# A helical minibinder on a DUF4382 domain

The surface covered by the binder was a stretch of β-strands, with adjoining loops and a short helical segment, on a DUF4382 domain-containing protein from a Bryobacteraceae bacterium. The starting binder, 83 residues long, met it with its second and third helices and the loop between them. Every structure and binding outcome here was computed rather than measured.

Target sequence: MRRLIGILALVVVSAGCSKREIIHPEPTEEGTISLTPVVNMAEGRSALQLVRGFHQVEQNAWRWTMGKFAITLRPPEGSRQRGAKLFVKFAALETTISRLGPITLTAVHGKQSLGFYTAKAAGQYTFQADVSSEALQEETATFDFVLDKFLPAGTLDGRELGVVVSSIGLEVR

Starting binder: QQHSSISRREIRRMKRKLMRMKRRGPADFELFVEIFQIFLNAFENEADDSHSHSHSHSHYDDDDYKQFLRAFESYEKRFRKQQ

The predicted pose of the binder on its target:
């Protein structure tokens, strides 16, 4: 399955053919493309790890989300023993807050809530939550995020719009 | 965690450019302008925190700032073409 490397093609990076970066000249074997502990929306490869609820990259810097979004991350080295801190760098816009009031972002792994953060005003925030080592034993971990409020499709444009995300990742503790 | 490459003077200059773009731009640029303003404010706060004992644990580093600068410059170029 890892050799099914449409992922390898990084194709979806969309952000201009970053696929070249994946083509390795060394004798490295199949499955050489690894997912990363940190996904930066400005990087062309970011789309490979986006499971759902992200719109296309804008200005090579961020993506809007929908009301629910999900991402797959590779646990960083050492996190199997020490756990990790999950972070989301996001912005809530005045356009959004003025219409909806405070917006709460909740992170979920499996059926477990990892925590929440309420953006009460427009601004940039870094959501953080502890992730136990028990959740980080596999090669990848998938995290779901839920906003209690978001702009339905048709409010500002044709898209359902939640928050603006620049990066999501795991940092070993 | 703090990077000395983040310049408050440069951020203020970019904020002034962004304000001019906000006043002259079409409505769809207003959202991009707002997003850039939020990022500029965040970088300004990071520069200020380097001079304080704040317990803010911003994750903005030199690479984040350089990436933002490239994005902002690219956006500014496109904006000028549409004027």
């Amino acid at each position: 399955m890892r050799r099914l490397i449409g992922i390898l093609a990084l194709v979806v990076v969309s952000a201009g053919c970053s696929k070249r970066e994946i083509i390795h000249p060394e004798p490295t074997e199949e499955g050489t493309i690894s997912l990363t502990p940190v996904v930066n929306m400005a990087e062309g490869r970011s789309a490979l790890q986006l499971v759902r609820g992200f719109h296309q990259v804008e200005q090579n810097a961020w993506r809007w989300t929908m009301g629910k979004f999900a991402i797959t991350l590779r646990p960083p080295e050492g996190s199997r023993q020490r756990g990790a801190k999950l972070f989301v760098k996001f912005a809530a816009l005045e356009t959004t807050i003025s219409r909806l009031g405070p917006i709460t972002l909740t992170a979920v792994h499996g059926k477990q809530s990892l925590g929440f953060y309420t953006a009460k005003a427009a601004g940039q925030y870094t959501f953080q939550a502890d992730v136990s080592s028990e959740a980080l034993q596999e090669e990848t971990a998938t995290f779901d995020f839920v906003l209690d409020k978001f702009l339905p499709a048709g409010t500002l444009d044709g898209r359902e719009l939640g928050v603006v995300v620049s990066s999501i990742g795991l940092e070993v503790r | 965690q703090q990077h000395s490459s983040i310049s408050r003077r440069e951020i203020r200059r970019m904020k002034r450019k962004l304000m001019r773009m906000k006043r002259r731009g079409p409505a769809d640029f207003e959202l991009f302008v707002e997003i850039f303003q939020i990022f500029l404010n965040a970088f300004e706060n990071e520069a200020d925190d380097s001079h304080s004992h704040s317990h803010s644990h911003s994750h903005y580093d030199d690479d984040d700032y350089k990436q933002f600068l490239r994005a902002f410059e690219s956006y500014e170029k496109r904006f000028r073409k549409q004027q």

Each variant was made from, and compared with, the parent sequence, meaning the best design up to that point. All mutations were in the binder.

## The two contact helices

The first variant combined Leu31→Met, Phe32→Leu and Asp64→Lys. Leu31 had rested on the target's Thr95 and Leu156, Phe32 on its Glu58 and Trp62, and Asp64 had formed a salt bridge with its Lys89. The changes were predicted to leave the binder far less able to bind, and were dropped. No reliable pose emerged. A lysine facing Lys89 could have turned attraction into repulsion, although that mutation was not isolated.

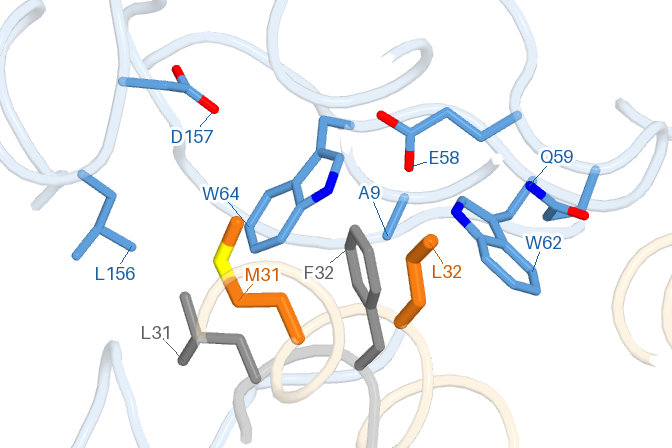
Leu31→Met and Phe32→Leu near the target's Glu58, Trp62 and Leu156, with old side chains gray, new ones orange and target residues blue. Throughout, dashed lines are the polar contacts of just the one model drawn; the discussion ignores those that don't recur across predictions.

Arg78→Gln altered a third-helix residue that hydrogen-bonded to the target's Gln59. This variant was predicted to associate more readily and became the parent sequence. Gln78 kept the bond, so the contacts alone did not explain the gain; a shorter, neutral partner may have suited Gln59 better.

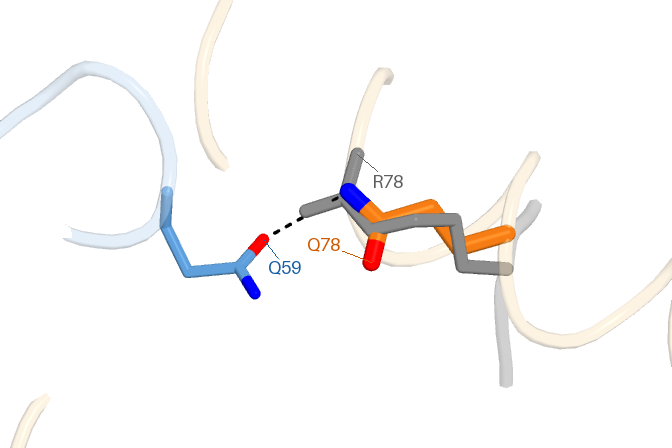
Arg78→Gln beside the target's Gln59.

Glu34→Ile came with the loop mutations Ser56→Asn and Ser58→Val. Glu34 had lain against the target's Leu93 and Glu94, hydrogen-bonding to Thr95 and to the backbone of Glu94 and Thr95. Ser56 had no lasting contact, and Ser58 only grazed target residues 124–126. With these changes, binding was expected to be far poorer, and the parent stood. The variant could not be placed with confidence. Isoleucine cannot accept the hydrogen bonds that a carboxylate takes at the start of a helix, making Glu34→Ile the likeliest cause.

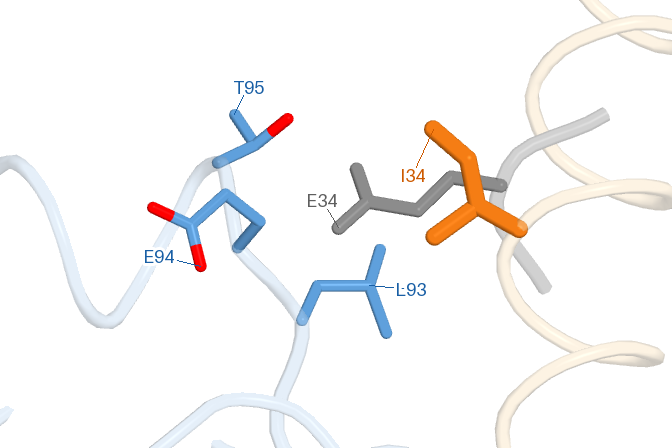
Glu34→Ile, laid onto the earlier pose, by the target's Leu93, Glu94 and Thr95.

Phe36→Leu and Tyr75→Phe changed two aromatics that touched the target's Gln59; Phe36 also met its Trp62. The predicted binding improved, and both were carried forward. Leu36 retained Trp62, while Phe75 lay against Gln59 and added a backbone hydrogen bond to it. The binder's Ser74 also bonded to Gln59 and its Phe39 reached the target's Gln124, though Leu31 left Thr95. Smaller side chains may together have let the third helix settle around Gln59.

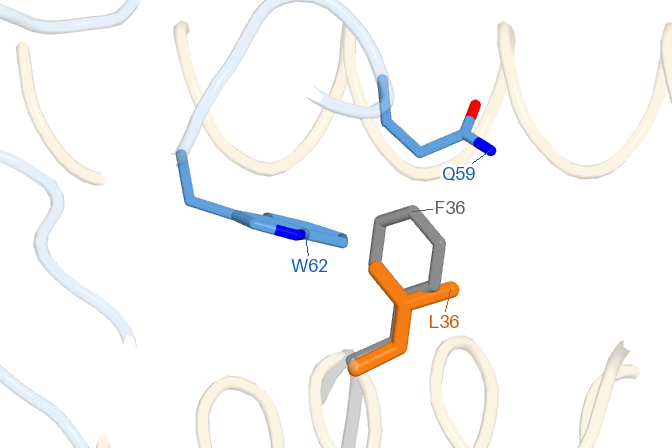
Phe36→Leu near the target's Gln59 and Trp62.

## The connecting loop and the edges of the site

Ala42→Leu, Tyr60→Lys and Phe75→Asn were made together. Ala42 had brushed the target's Gln124, Tyr60 had leaned on and hydrogen-bonded to it, and Phe75 had held Gln59. Predicted affinity trailed far behind that of the parent, which was kept. No dependable pose was found. Losing two rings, crowding position 42 or bringing a positive charge near the target's Lys89 might each have contributed.

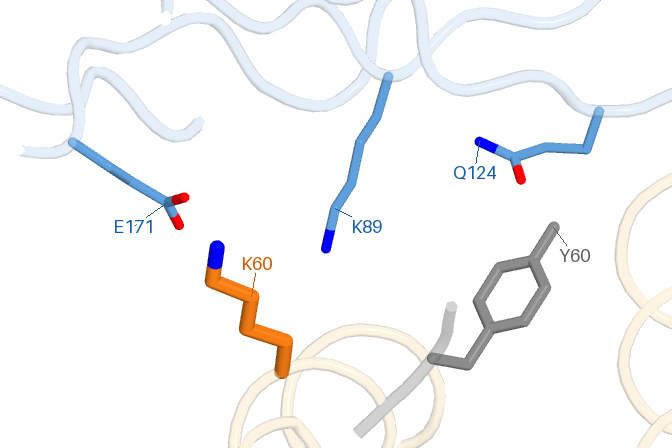
Tyr60→Lys, laid onto the earlier pose, near the target's Lys89 and Gln124.

Leu31→Met returned alongside Ser58→Asn and Ser74→Glu. In the parent, Leu31 sat against the target's Trp64 and Leu156, Ser58 skimmed Thr126, and Ser74 bonded to Gln59. Here modelled binding got worse, and the variant was set aside. Met31 made only glancing contacts, Asn58 made none that lasted, and Glu74 touched Gln59 without a hydrogen bond. Looser packing and the missing bond were both plausible costs.

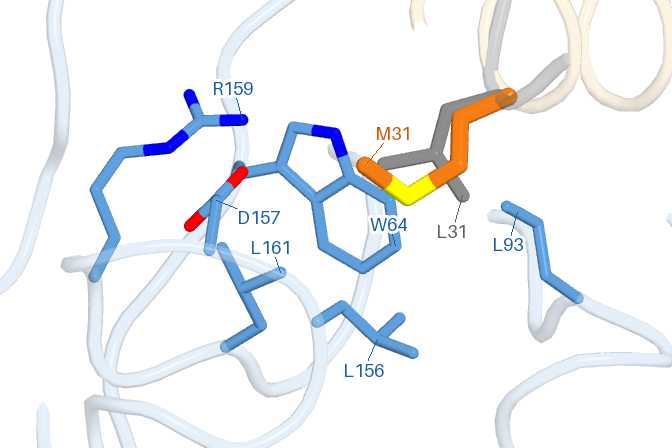
Leu31→Met, with the old binder laid onto the new pose, near the target's Trp64, Leu93 and Leu156.

Ser58→Val was then made alone, at the loop position that skimmed the target's Thr126. It was predicted to leave the binder about as able to bind, and was not adopted. Valine pressed more firmly on Thr126, but this peripheral contact apparently added little.

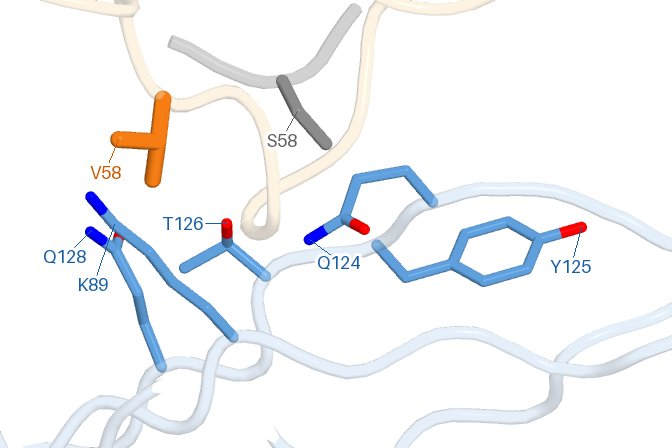
Ser58→Val beside the target's Gln124, Tyr125 and Thr126.

## The tryptophan patch and its surroundings

The next variant carried Ile35→Leu, Gln67→Arg and Phe75→Lys. Ile35 had nestled among the target's Trp62, Trp64, Leu93 and Val164. Gln67 had touched the target's Ala42 and hydrogen-bonded to Asn40 and the Ala61 backbone, while Phe75 held Gln59. The variant was predicted to associate far less readily and was discarded. It had no convincing pose. Leucine's different branching may have fitted the hydrophobic patch poorly, but the two long, positive side chains were equally suspect.

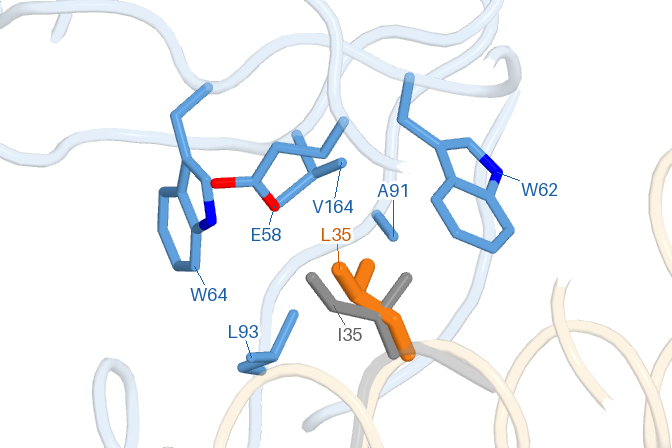
Ile35→Leu among the target's Trp62, Trp64, Leu93 and Val164.

Phe39→Ile replaced a ring that lay against the target's Trp62 and Gln124. With this single change, binding was expected to be poorer, so Phe39 stayed. Ile39 reached only Trp62, and the binder's Tyr60 lost its hydrogen bond to Gln124. A broad ring probably covered the tryptophan better than a short, branched side chain.

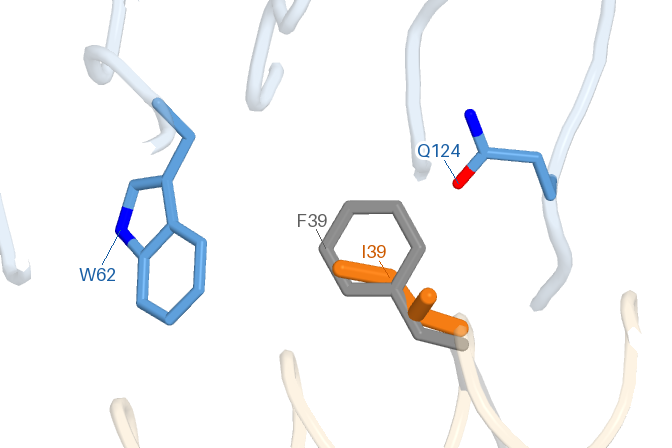
Phe39→Ile near the target's Trp62 and Gln124.

Ser7→Thr and Ile11→Val lay near the binder's N-terminus, where neither original residue had a lasting target contact. Predicted binding was essentially unchanged, and the parent remained. The new residues also stayed clear of the target, as might be expected of conservative swaps away from the site. Elsewhere, the binder's Ser58 settled against the target's Thr126.

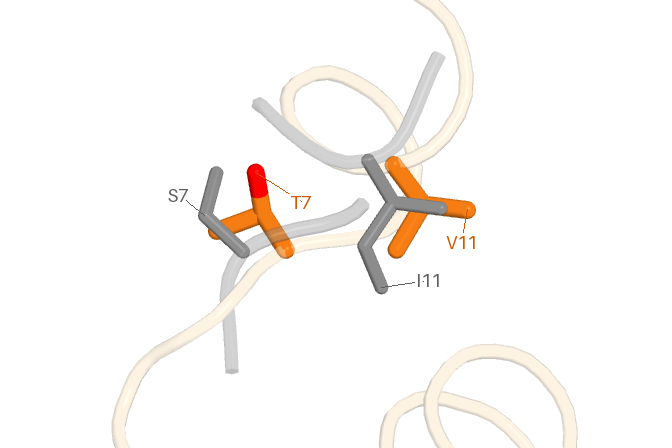
Ser7→Thr and Ile11→Val, with no target residue close enough to be drawn.

Glu34→Lys and Ser74→Thr changed the hydrogen-bond partners of the target's Glu94–Thr95 segment and Gln59, respectively. The computed affinity fell far short of the parent's, and neither was kept. No trustworthy pose resulted. Like isoleucine, lysine cannot accept hydrogen bonds from backbone amides, which again pointed to Glu34, although a contribution from Thr74 could not be excluded.

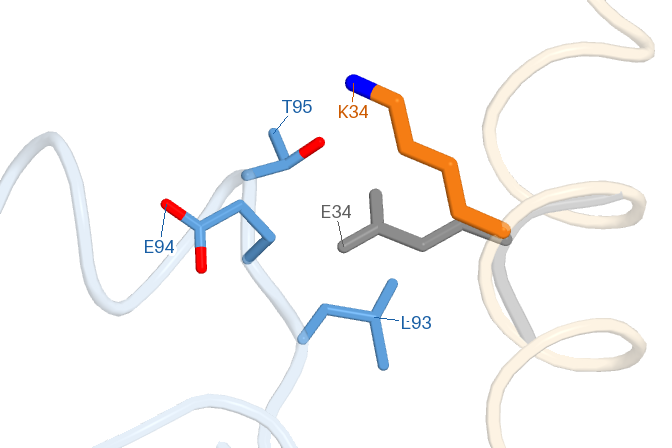
Glu34→Lys, laid onto the earlier pose, by the target's Leu93, Glu94 and Thr95.

Leu31→Phe and Phe75→Ser acted at opposite sides of the site, where Leu31 touched the target's Trp64 and Leu156 and Phe75 held its Gln59. For this pair, predicted binding got much worse, and the parent stood. Phe31 kept only Leu156, and the binder's Ile35 also lost Trp64, though its Ala71 gained Trp62. Ser75 hydrogen-bonded to Gln59 through both backbone and side chain but no longer packed against it. Bulk at 31 may have lifted the helix off Trp64, and polar bonding may not have replaced the ring at 75.

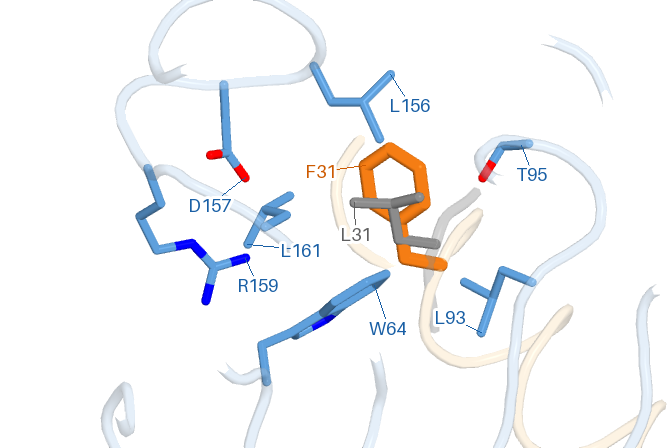
Leu31→Phe near the target's Trp64, Thr95 and Leu156.

## The rim of the interface

Ser5→Pro, Phe32→Thr and Tyr60→Phe came together. Ser5 had no regular target contact, Phe32 rested on the target's Glu58 and Trp62, and Tyr60 leaned on and bonded to its Gln124. The changes were predicted to leave the binder better able to bind, and all entered the parent sequence. Pro5 remained apart, Thr32 met Gln59 and Trp62, and Phe60 stayed against Gln124 without the hydrogen bond. The binder's Leu31 regained Thr95, while its Phe39 left Gln124. Neither the ring at 32 nor the hydroxyl at 60 seemed essential, but the gain could not be assigned to one mutation.

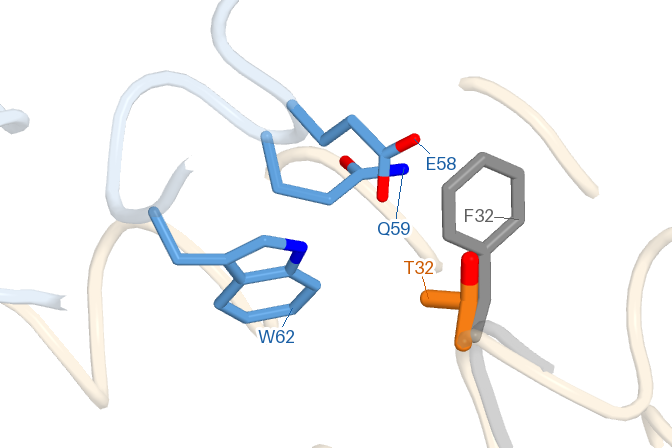
Phe32→Thr near the target's Glu58, Gln59 and Trp62.

Ala27→Pro and Gln37→Met, at second-helix positions without lasting target contacts, accompanied Gln67→Thr. Gln67 had bonded to the target's Asn40 and touched its Ala42. The variant was predicted to associate about as readily as the parent and was not retained. Pro27 and Met37 stayed off the target, Thr67 lay against Ala42 and Ala61, and the binder's Phe39 regained Gln124. New packing may have offset the lost hydrogen bond.

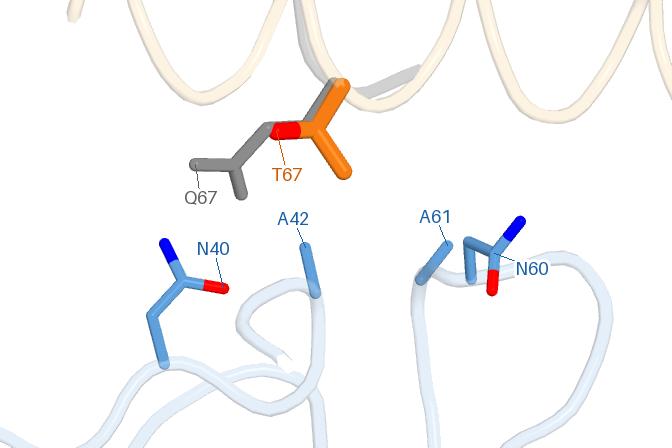
Gln67→Thr near the target's Asn40, Ala42 and Ala61.

Gln67→Thr was next paired with Arg8→Leu, in the first helix and off the interface. With these made, binding was expected to be comparable, and the parent was kept. Leu8 made no lasting contact, and Thr67 again traded the bond to the target's Asn40 for contact with Ala61, suggesting that this bond was dispensable.

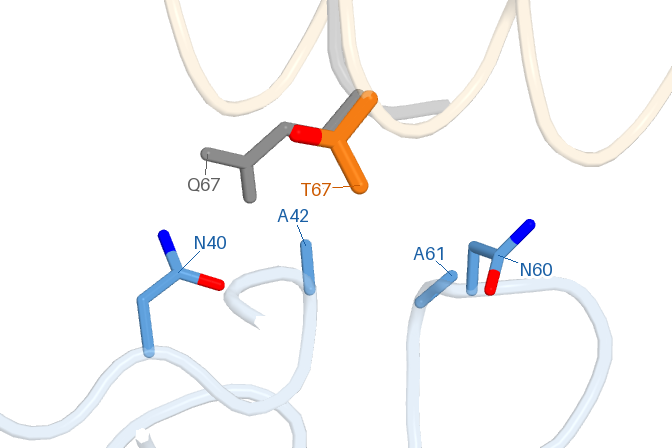
Gln67→Thr beside the target's Asn40, Ala42 and Ala61.

Ser58→Val was combined with Asp64→Glu. Ser58 now had no stable contact, while Asp64 paired with the target's Lys89. Predicted binding remained about level, and neither was adopted. Val58 touched the target's Gln124 and Tyr125, and Glu64 kept the salt bridge while also packing against Lys89. The binder's His59 gained a backbone hydrogen bond to Lys89, and its Thr32 lost the target's Gln59. Either acid apparently served at 64.

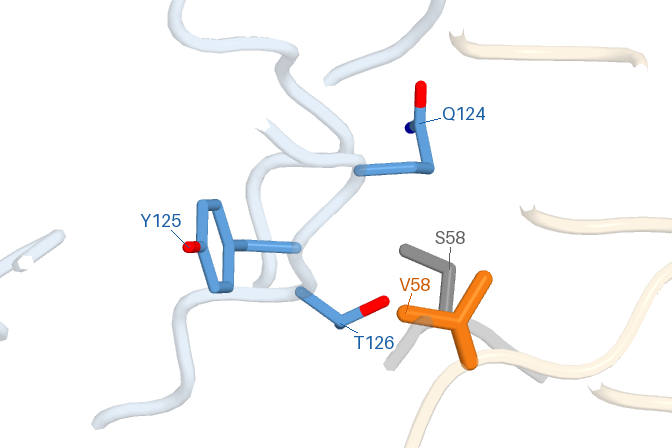
Ser58→Val beside the target's Gln124, Tyr125 and Thr126.

## The complete interface

The best design carried Ser5→Pro, Phe32→Thr, Phe36→Leu, Tyr60→Phe, Tyr75→Phe and Arg78→Gln. It was predicted to bind far better than the starting binder, with a confidently modelled interface.

Final binder: QQHSPISRREIRRMKRKLMRMKRRGPADFELTVEILQIFLNAFENEADDSHSHSHSHSHFDDDDYKQFLRAFESFEKQFRKQQ

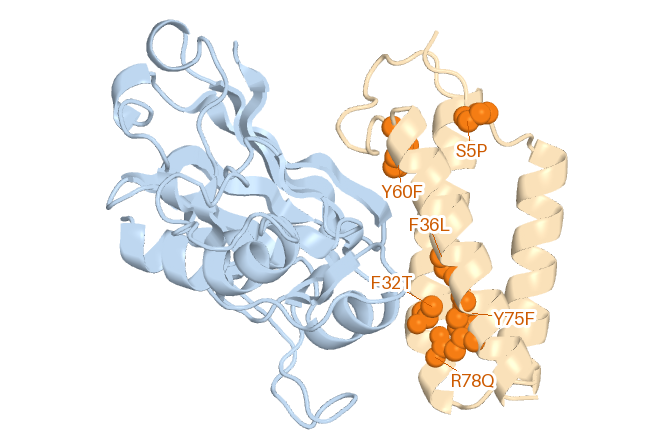
The whole final complex, with the target pale blue, the binder pale orange and side chains that differ from the start as orange spheres.

The predictions favored a hydrophobic second-helix face, formed by Leu31, Ile35, Leu36, Ile38 and Phe39, over the target's Trp62, Trp64, Leu93 and Leu156, with a small threonine at 32. They favored the binder's Glu34 at the target's Glu94–Thr95 backbone, Phe60 against Gln124 and an acid at 64 opposite Lys89. Around the target's Gln59, they preferred the ring of Phe75 with the neutral, polar Ser74 and Gln78. Binder position 58 tolerated valine, and 67 threonine.

The clearest change to avoid was shrinking Phe39 to isoleucine, whose predicted cost was seen in isolation. Replacing Glu34 or Leu31, altering Ile35 or Ser74, and placing lysine at 60 or 64 or a polar side chain at 75 were also disfavored, though only in combination with other mutations.